# Recognizing the charged surface of AdhR

One glutamate stood out in the binding site on AdhR, an HTH-type transcriptional regulator. It projected from a helix among isoleucine, alanine and leucine side chains, offering a charge to pair with and a short carbon stem to pack against. More acidic residues lay to one side of it, and a cluster of arginines lay across the site. The binder was an 89-residue miniprotein with three helices.

Target sequence: MTIKEVSERFDLSADTLRYYERIGLIPRVPRNKSGVRDYDEESCQWVQLIKCMRKAGVQIEALIEYVALYRQGDDTVDARRDILAEQRNRLIERMEDMQAALERLNGKIERYDQGLMRSSSGQ

Starting binder: QSLRSRLLIRKRVLGEIIPRFIRRLRRRKARRQARRGGRAPEVEEDDEDADEVGLTEEQSLEYDRKPIPILRNLIRMRRRVGRMIRALQ

Folding the sequences together gives this model.
Amino acid sequence: MTIKEVSERFDLSADTLRYYERIGLIPRVPRNKSGVRDYDEESCQWVQLIKCMRKAGVQIEALIEYVALYRQGDDTVDARRDILAEQRNRLIERMEDMQAALERLNGKIERYDQGLMRSSSGQ
Amino acid sequence: QSLRSRLLIRKRVLGEIIPRFIRRLRRRKARRQARRGGRAPEVEEDDEDADEVGLTEEQSLEYDRKPIPILRNLIRMRRRVGRMIRALQ
């Protein structure tokens, strides 16, 4: 696939795709005989993975390290797992904080629905 | 593989990433200076021209970080891994 086709498929600008490759967020994309980027299935799988992980709030630097370790082969499998586990733990902590905030918000809404905020100071 | 061995691998790889990242930033600057001489290739050099434009404010928000903060955080990560290794001794 051309960079234009990948850009349309994944809703990422071509400038963003080139940037991802330049900073090591995705592995080097193969070039064809004309020297044009030719995204193979592996390259597209990386683009999808990185897009999803960034949306979930995985740290960009953790993904750069992960990609670099992946490129060095099977000796790094356990180290790659450790990076993902660190990011999982960060995500769990953020989800717990969001859950607590949601519960507080729901409680405030419920008091308004019951009419209790008309005569009291809220927090 | 032991925790210490895994951390040593990470420290080594981070130590390889950081100089490469610096070199790529320097190459981008050098290419921008060279191209200001008026050449505008239409084909594969357009991929390299993206390095000159930089991210817009909107793209930066969507995809997070400009290169200098990323480099700083990579250096911090390598230092953190080093501290973790020393704590296991």
């Amino acid at each position: 696939m051309t960079i234009k086709e990948v850009s349309e498929r994944f809703d990422l600008s071509a400038d963003t795709l080139r940037y991802y490759e330049r900073i090591g967020l995705i592995p080097r994309v193969p070039r064809n005989k004309s020297g044009v980027r030719d995204y193979d299935e592996e390259s597209c799988q990386w683009v999808q993975l990185i897009k999803c992980m960034r949306k979930a709030g995985v740290q960009i630097e953790a993904l750069i390290e992960y990609v670099a370790l992946y490129r060095q082969g099977d000796d790094t499998v356990d180290a790659r797992r450790d990076i993902l586990a660190e990011q999982r733990n960060r995500l769990i902590e953020r989800m717990e904080d969001m859950q607590a905030a949601l519960e507080r918000l729901n409680g405030k809404i419920e008091r308004y629905d019951q009419g209790l905020m008309r005569s009291s100071s809220g927090q | 593989q032991s925790l210490r061995s895994r951390l040593l691998i990470r420290k080594r790889v981070l130590g390889e990433i950081i100089p490469r990242f610096i070199r790529r930033l320097r190459r981008r600057k050098a290419r921008r200076q060279a191209r200001r001489g008026g050449r505008a290739p239409e084909v594969e050099e357009d991929d390299e021209d993206a390095d000159e434009v930089g991210l817009t404010e909107e793209q930066s928000l969507e995809y997070d970080r400009k290169p200098i903060p990323i480099l700083r955080n990579l250096i911090r990560m390598r230092r953190r891994v080093g501290r973790m290794i020393r704590a296991l001794q």

Every structure here was generated by a model, and every effect on binding was computed from those structures, not measured.

That glutamate was the target's E65. In the starting complex it formed a salt bridge with the binder's R10, while the binder's L14 and M77 packed against it. Each step edited the running best and was compared with it.

## The arginine cluster and the acidic patch

The first step, D47E with Y63E, was predicted to be advantageous. In the binder's second helix, D47 had packed against the target's R18 and formed a salt bridge with it, whereas E47 found no steady partner. In the third helix, Y63 had rested on the target's T16 and Y20, and E63 only grazed the target's R54. Added negative charge may have suited this basic region, but the contacts did not explain the gain. Both edits were carried forward.

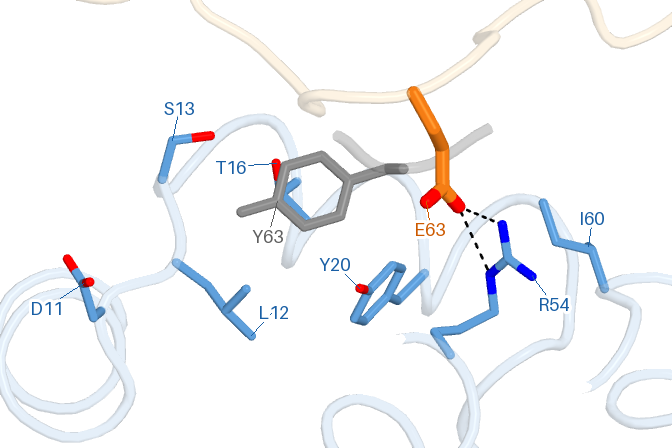
Y63E near the target's T16, Y20 and R54, with the old side chain in gray, the new one in orange and target residues in blue. Here and below, any dashes link polar atoms that lie close in one sampled model; the text follows the consensus of the predictions, so the two can differ.

With R6I, in the first helix, predicted affinity fell. R6 had lain across the target's D78, A79 and D82 and formed a salt bridge with D82. Isoleucine kept the packing but could not pair with a carboxylate. The binder's R10 took up D82 while losing touch with the target's A79, and the binder's Q1 settled against D78. These adjustments apparently did not make up for a missing positive charge between the aspartates, and R6 stayed.

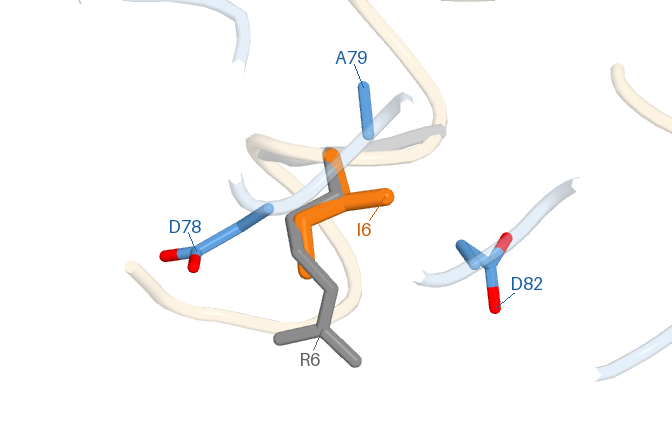
R6I beside the target's D78, A79 and D82.

E52Q, L61F and D64E together were predicted to be tolerated, with no clear gain. In the second helix, E52 had brushed the target's R22, and Q52 brushed R18 instead. In the third, L61 had packed on the target's Y19 and D64 had just reached it, but neither replacement held a steady contact. These interactions seemed peripheral, and the running best was unchanged.

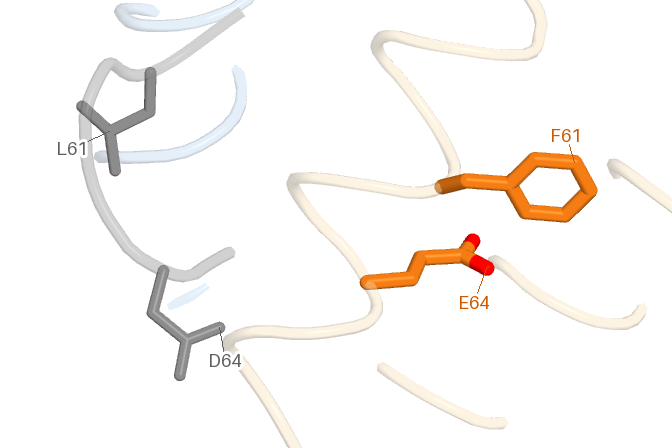
D64E and L61F, with the old binder laid onto the new pose and no target residue close enough to draw.

## Around E65 and I23

The combination of L14F, S60T and R80M was predicted to be severely damaging. The model could no longer place the binder with confidence. Beforehand, L14 in the first helix had packed on the target's E65, while in the third helix R80 had paired with the target's E86 and S60 had no steady contact. Phenylalanine added bulk and methionine removed a charge, but their effects could not be separated. The edits were discarded.

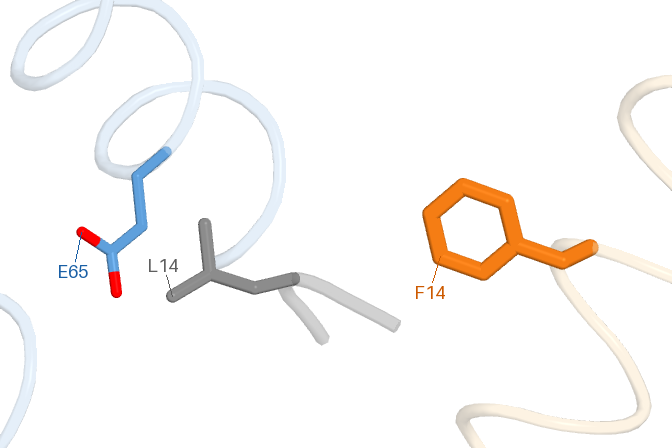
L14F by the target's E65, with the variant laid onto the earlier design's pose.

P67R, in the third helix, was expected to enhance affinity. Proline had made no steady contact, whereas arginine packed on the target's I23, despite coming near the like charge of the target's R22. The pose shifted, bringing the binder's D51 against the target's R18 and R22 and the binder's E63 against Y19. The gain plausibly came from a longer side chain reaching I23, or from relieving the helix of a proline, which lacks a backbone hydrogen-bond donor. This variant became the running best.

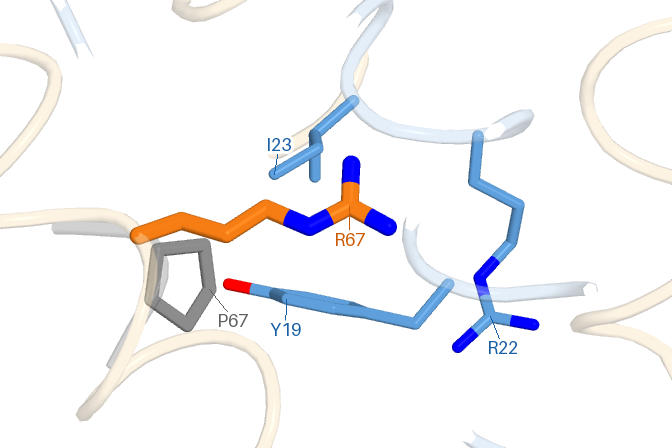
P67R among the target's Y19, R22 and I23.

A binder carrying L14F, L74F and M77F was far less likely to bind, by the model. L14 had packed on the target's E65, and from the third helix L74 had packed on E61 and M77 on both glutamates. With phenylalanines in their place, no reliable pose emerged. Rigid rings may have been too bulky where aliphatic chains had fitted along the glutamate stems, though no single edit could be blamed. None was kept.

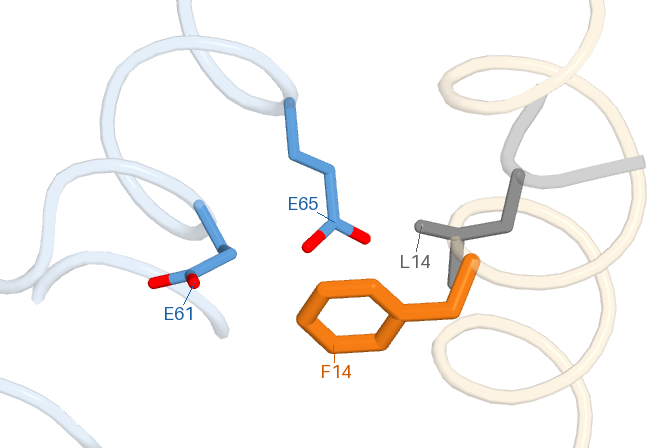
L14F with the target's E61 and E65.

## The two ends of the interface

Predicted affinity dropped sharply with I9Y, E47F and D51E. In the second helix, E47 had by now formed a salt bridge with the target's R28, and D51 had packed on R18 and R22 while pairing with R37. In the first helix, I9 had lightly touched the target's L69, D75, T76 and A79. None of the replacements made a steady contact, not even E51, which kept its charge. The binder's R12 and E16 also lost their hydrogen bonds to the target's Q72, and its R24 lost one to the backbone of R22. The disruption thus spanned the site, and the set was rejected.

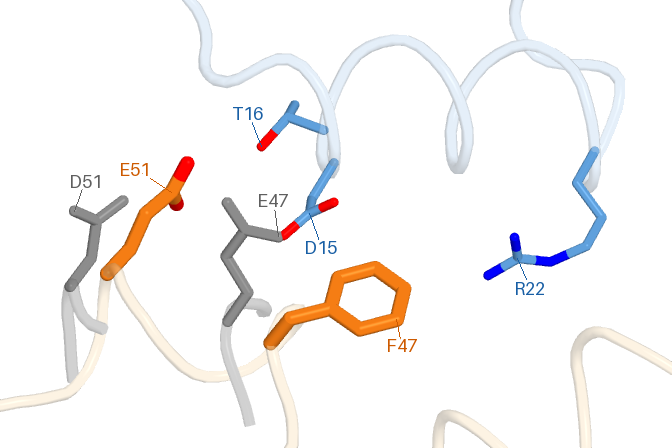
D51E and E47F near the target's D15, T16 and R22, with the old binder laid onto the new pose.

E16K, L74I and R80Q left predicted affinity about where it was. In the first helix, E16 had hydrogen-bonded to the target's Q72, which lysine scarcely reached. I74 packed on the target's E61 as leucine had. R80 was only skimming the target's E86 at this stage, and glutamine made no steady contact. The binder's F21 also came off the target's I23, and its D51 off R18. The polar contacts at positions 16 and 80 appeared dispensable, but the edits were not adopted.

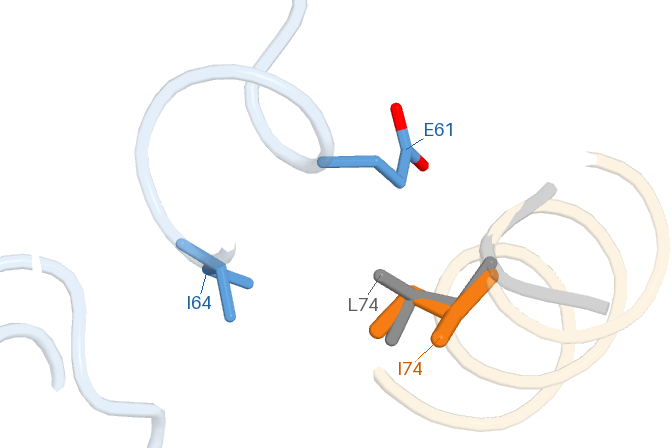
L74I beside the target's E61 and I64.

The variant with R6H and E52Y was predicted to bind worse. H6 still packed on the target's D78 and A79, but offered D82 a hydrogen bond in place of a salt bridge. Y52 lost the faint contact of E52 with the target's R22, and the binder's D51 stopped packing on that arginine. Histidine is shorter than arginine and mostly neutral, so the result agreed with R6I, although E52Y may have contributed. Neither edit was retained.

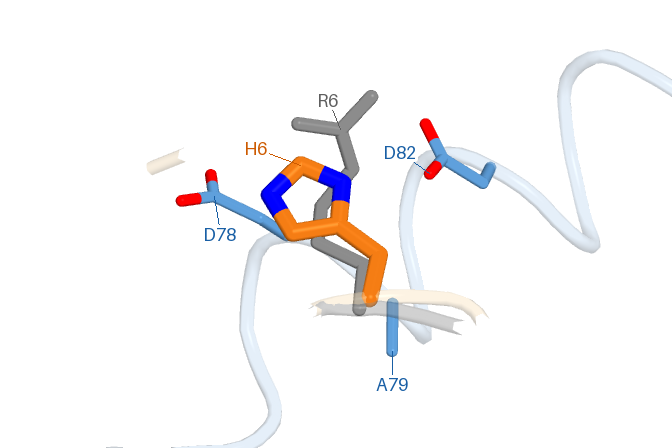
R6H against the target's D78, A79 and D82.

D46H, in the loop before the second helix, was predicted to be neutral. Neither side chain contacted the target steadily, which probably explained the indifference. The binder's E63 lost its packing on the target's Y19 at no evident cost, and the running best kept D46.

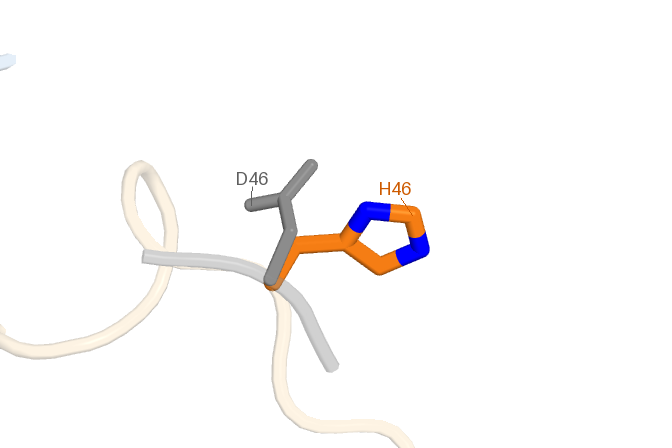
D46H, with no target residue close enough to draw.

## Along the binder's first helix

R6Y was expected to reduce affinity greatly. Arginine had packed along the target's D78, A79 and D82 and paired with D82, but with tyrosine the binder had no dependable placement. Like isoleucine and histidine, tyrosine lacked a full positive charge, and its large, stiff ring may also have fitted poorly. Arginine again remained.

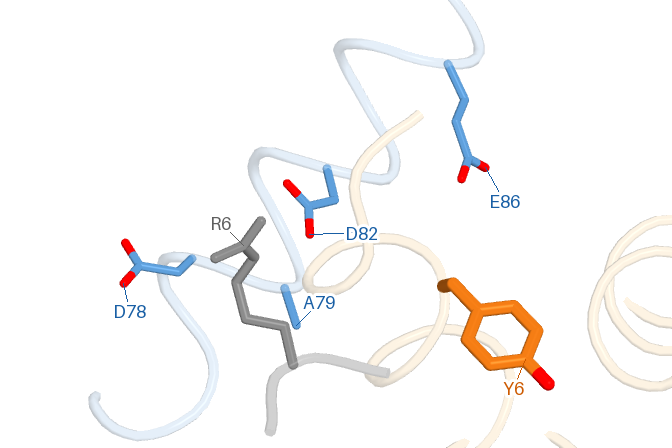
R6Y near the target's D78, A79, D82 and E86, with the variant laid onto the earlier design's pose.

The pair R12Y and R20Y was predicted to bind far worse. R12 had hydrogen-bonded to the target's Q72, and R20 had no steady partner. The double variant yielded no trustworthy pose, a larger effect than those modest contacts could explain. It was set aside.

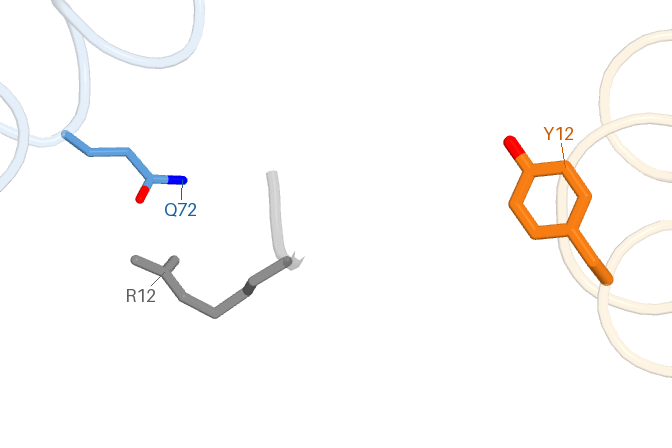
R12Y by the target's Q72, with the variant laid onto the earlier design's pose.

R6H, R10H and D51Q made binding much less likely, by the model. Besides the bridge from R6 to the target's D82, the edits removed R10, which had paired with the target's E65 and E86 and packed on A79 and I83. They also neutralized D51, the partner of the target's R37. The variant's position was left uncertain, plausibly because complementary charge had been stripped from both ends of the interface. It was not carried forward.

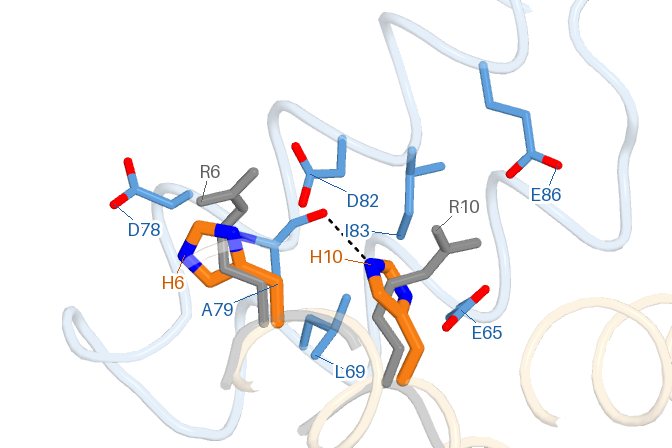
R10H and R6H facing the target's E65, D78, D82, I83 and E86.

For R12N, the model predicted essentially unchanged binding. The shorter asparagine gave up the hydrogen bond to the target's Q72. Meanwhile the binder's R10 gained packing on the target's E65, and its M77 moved from E65 to A62. The hydrogen bond therefore seemed expendable, and its loss alone was unlikely to explain the earlier result with R12Y and R20Y. The running best kept R12.

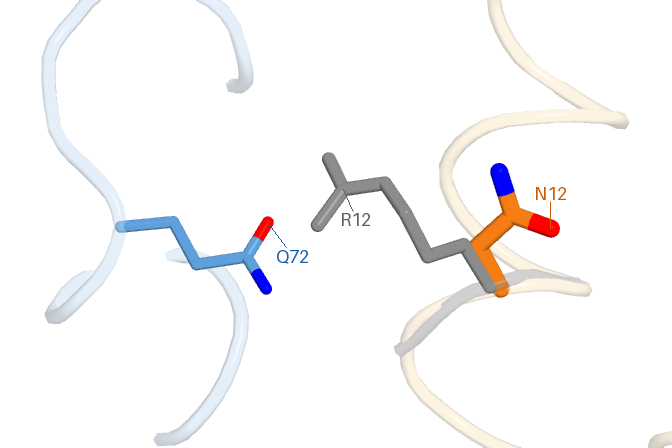
R12N next to the target's Q72.

## Packing at I23 and E65

R67L was predicted to be tolerated. Leucine packed on the target's I23 as arginine had, without bringing a positive charge near R22. Elsewhere the binder's own R28 approached the target's R22, and the binder's E47 lost its salt bridge to the target's R28. The tie suggested that the benefit of P67R lay in packing or in removing proline, with no need for the charge. R67 stayed.

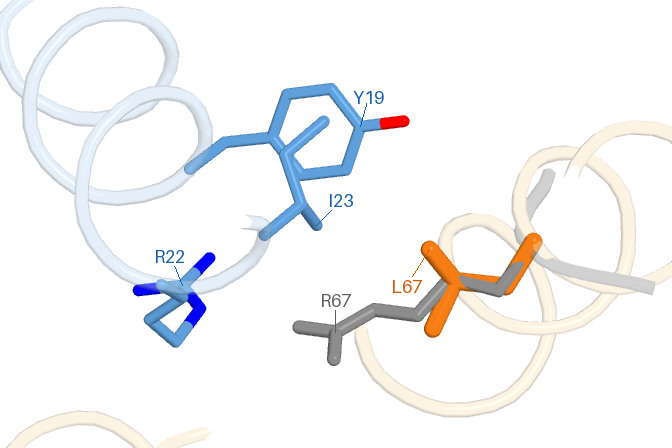
R67L among the target's Y19, R22 and I23.

L14H on its own was predicted to be highly damaging. Leucine had packed on the target's E65, and with histidine the model found no convincing arrangement of the complex. This step isolated position 14, which had also changed in both sets containing L14F. All three results fitted the inference that this spot suited a compact aliphatic side chain better than a flat ring. L14 was retained.

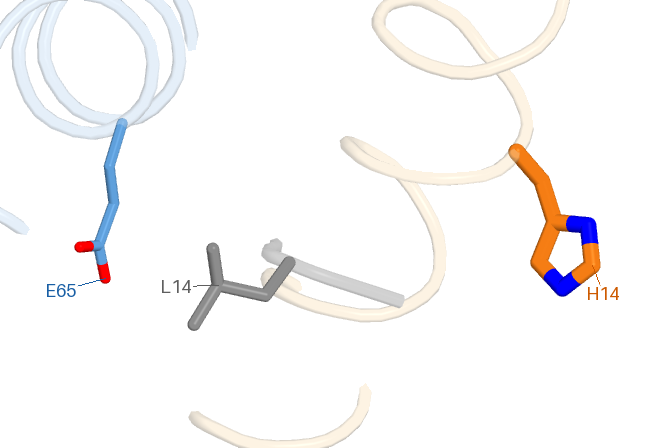
L14H by the target's E65, with the variant laid onto the earlier design's pose.

## The target's arginine-bearing loops

With R20K, A50E and L55F, predicted affinity rose. A50, in the second helix, had made no steady contact, but E50 formed salt bridges with the target's R31 and R37. Position 20 stayed clear of the target, and F55, in a loop, moved just within reach of the target's R22. The binder's E47 gained packing on the target's R28, while its F21 left I23. The new carboxylate among the arginines was the likeliest cause, though it was never tested alone. All three edits entered the running best.

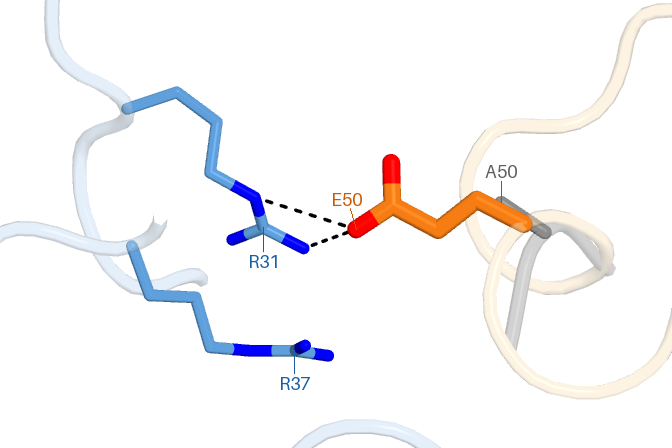
A50E with the target's R31 and R37.

D51W with I70D was expected to reduce affinity steeply. W51 still packed on the target's R18 and R22 and added a hydrogen bond to D15, but the salt bridges from D51 to R22 and R37 were gone. In the third helix, I70 had packed on the target's I60, whereas D70 only skirted Y19, I23 and I60. The binder's E47 also lost the target's R28, and E50 lost R31. Weakening the charged network and putting a carboxylate beside hydrophobic residues could each have been costly. Both edits were dropped.

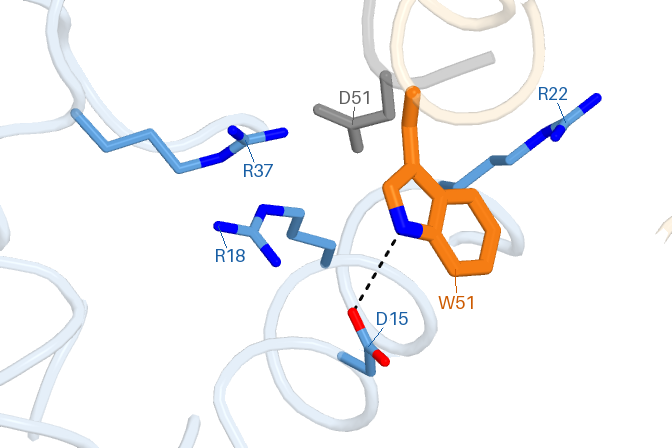
D51W near the target's D15, R18, R22 and R37.

## The interface as a whole

The best design carried D47E, Y63E, P67R, R20K, A50E and L55F. It was predicted to bind far better than the starting binder, and its interface was modelled with confidence.

Final binder: QSLRSRLLIRKRVLGEIIPKFIRRLRRRKARRQARRGGRAPEVEEDEEDEDEVGFTEEQSLEEDRKRIPILRNLIRMRRRVGRMIRALQ

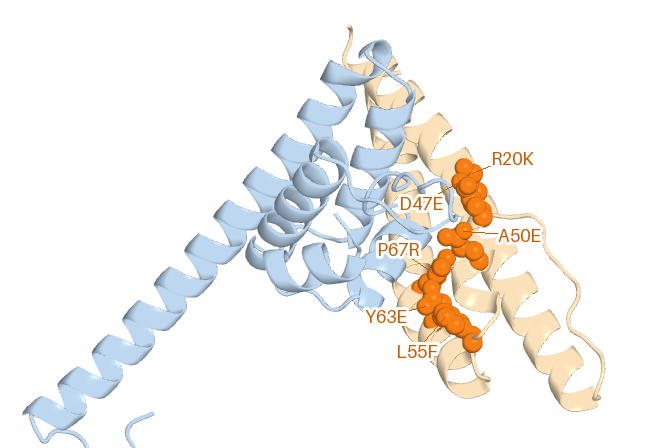
The whole final complex, with the target in pale blue, the binder in pale orange and side chains that differ from the start as orange spheres.

The predictions favored a binder whose charges mirrored the target's. At the acidic end, that meant arginine at binder position 6 for the target's D82, the best-supported charge preference, and probably at position 10 for E65 and E86. At the basic end, it meant carboxylates on the second helix: E47 for the target's R28, E50 for R31 and R37, and D51 for R22 and R37. Their support came only from combined edits.

Between these ends, the predictions favored aliphatic packing: leucine at binder position 14 against the target's E65, and arginine or leucine in place of proline at 67 against I23. The binder's I70 on the target's I60, leucine or isoleucine at 74 on E61, and M77 on E61 and E65 fitted the same pattern, as did the untested V13 and I17 near the target's A68. Hydrogen bonds to the target's Q72 appeared optional. The changes to avoid were uncharged replacements for R6, rings at position 14 and, less certainly, replacements for D51, a charge at 70 or several new aromatic side chains on the contact helices at once.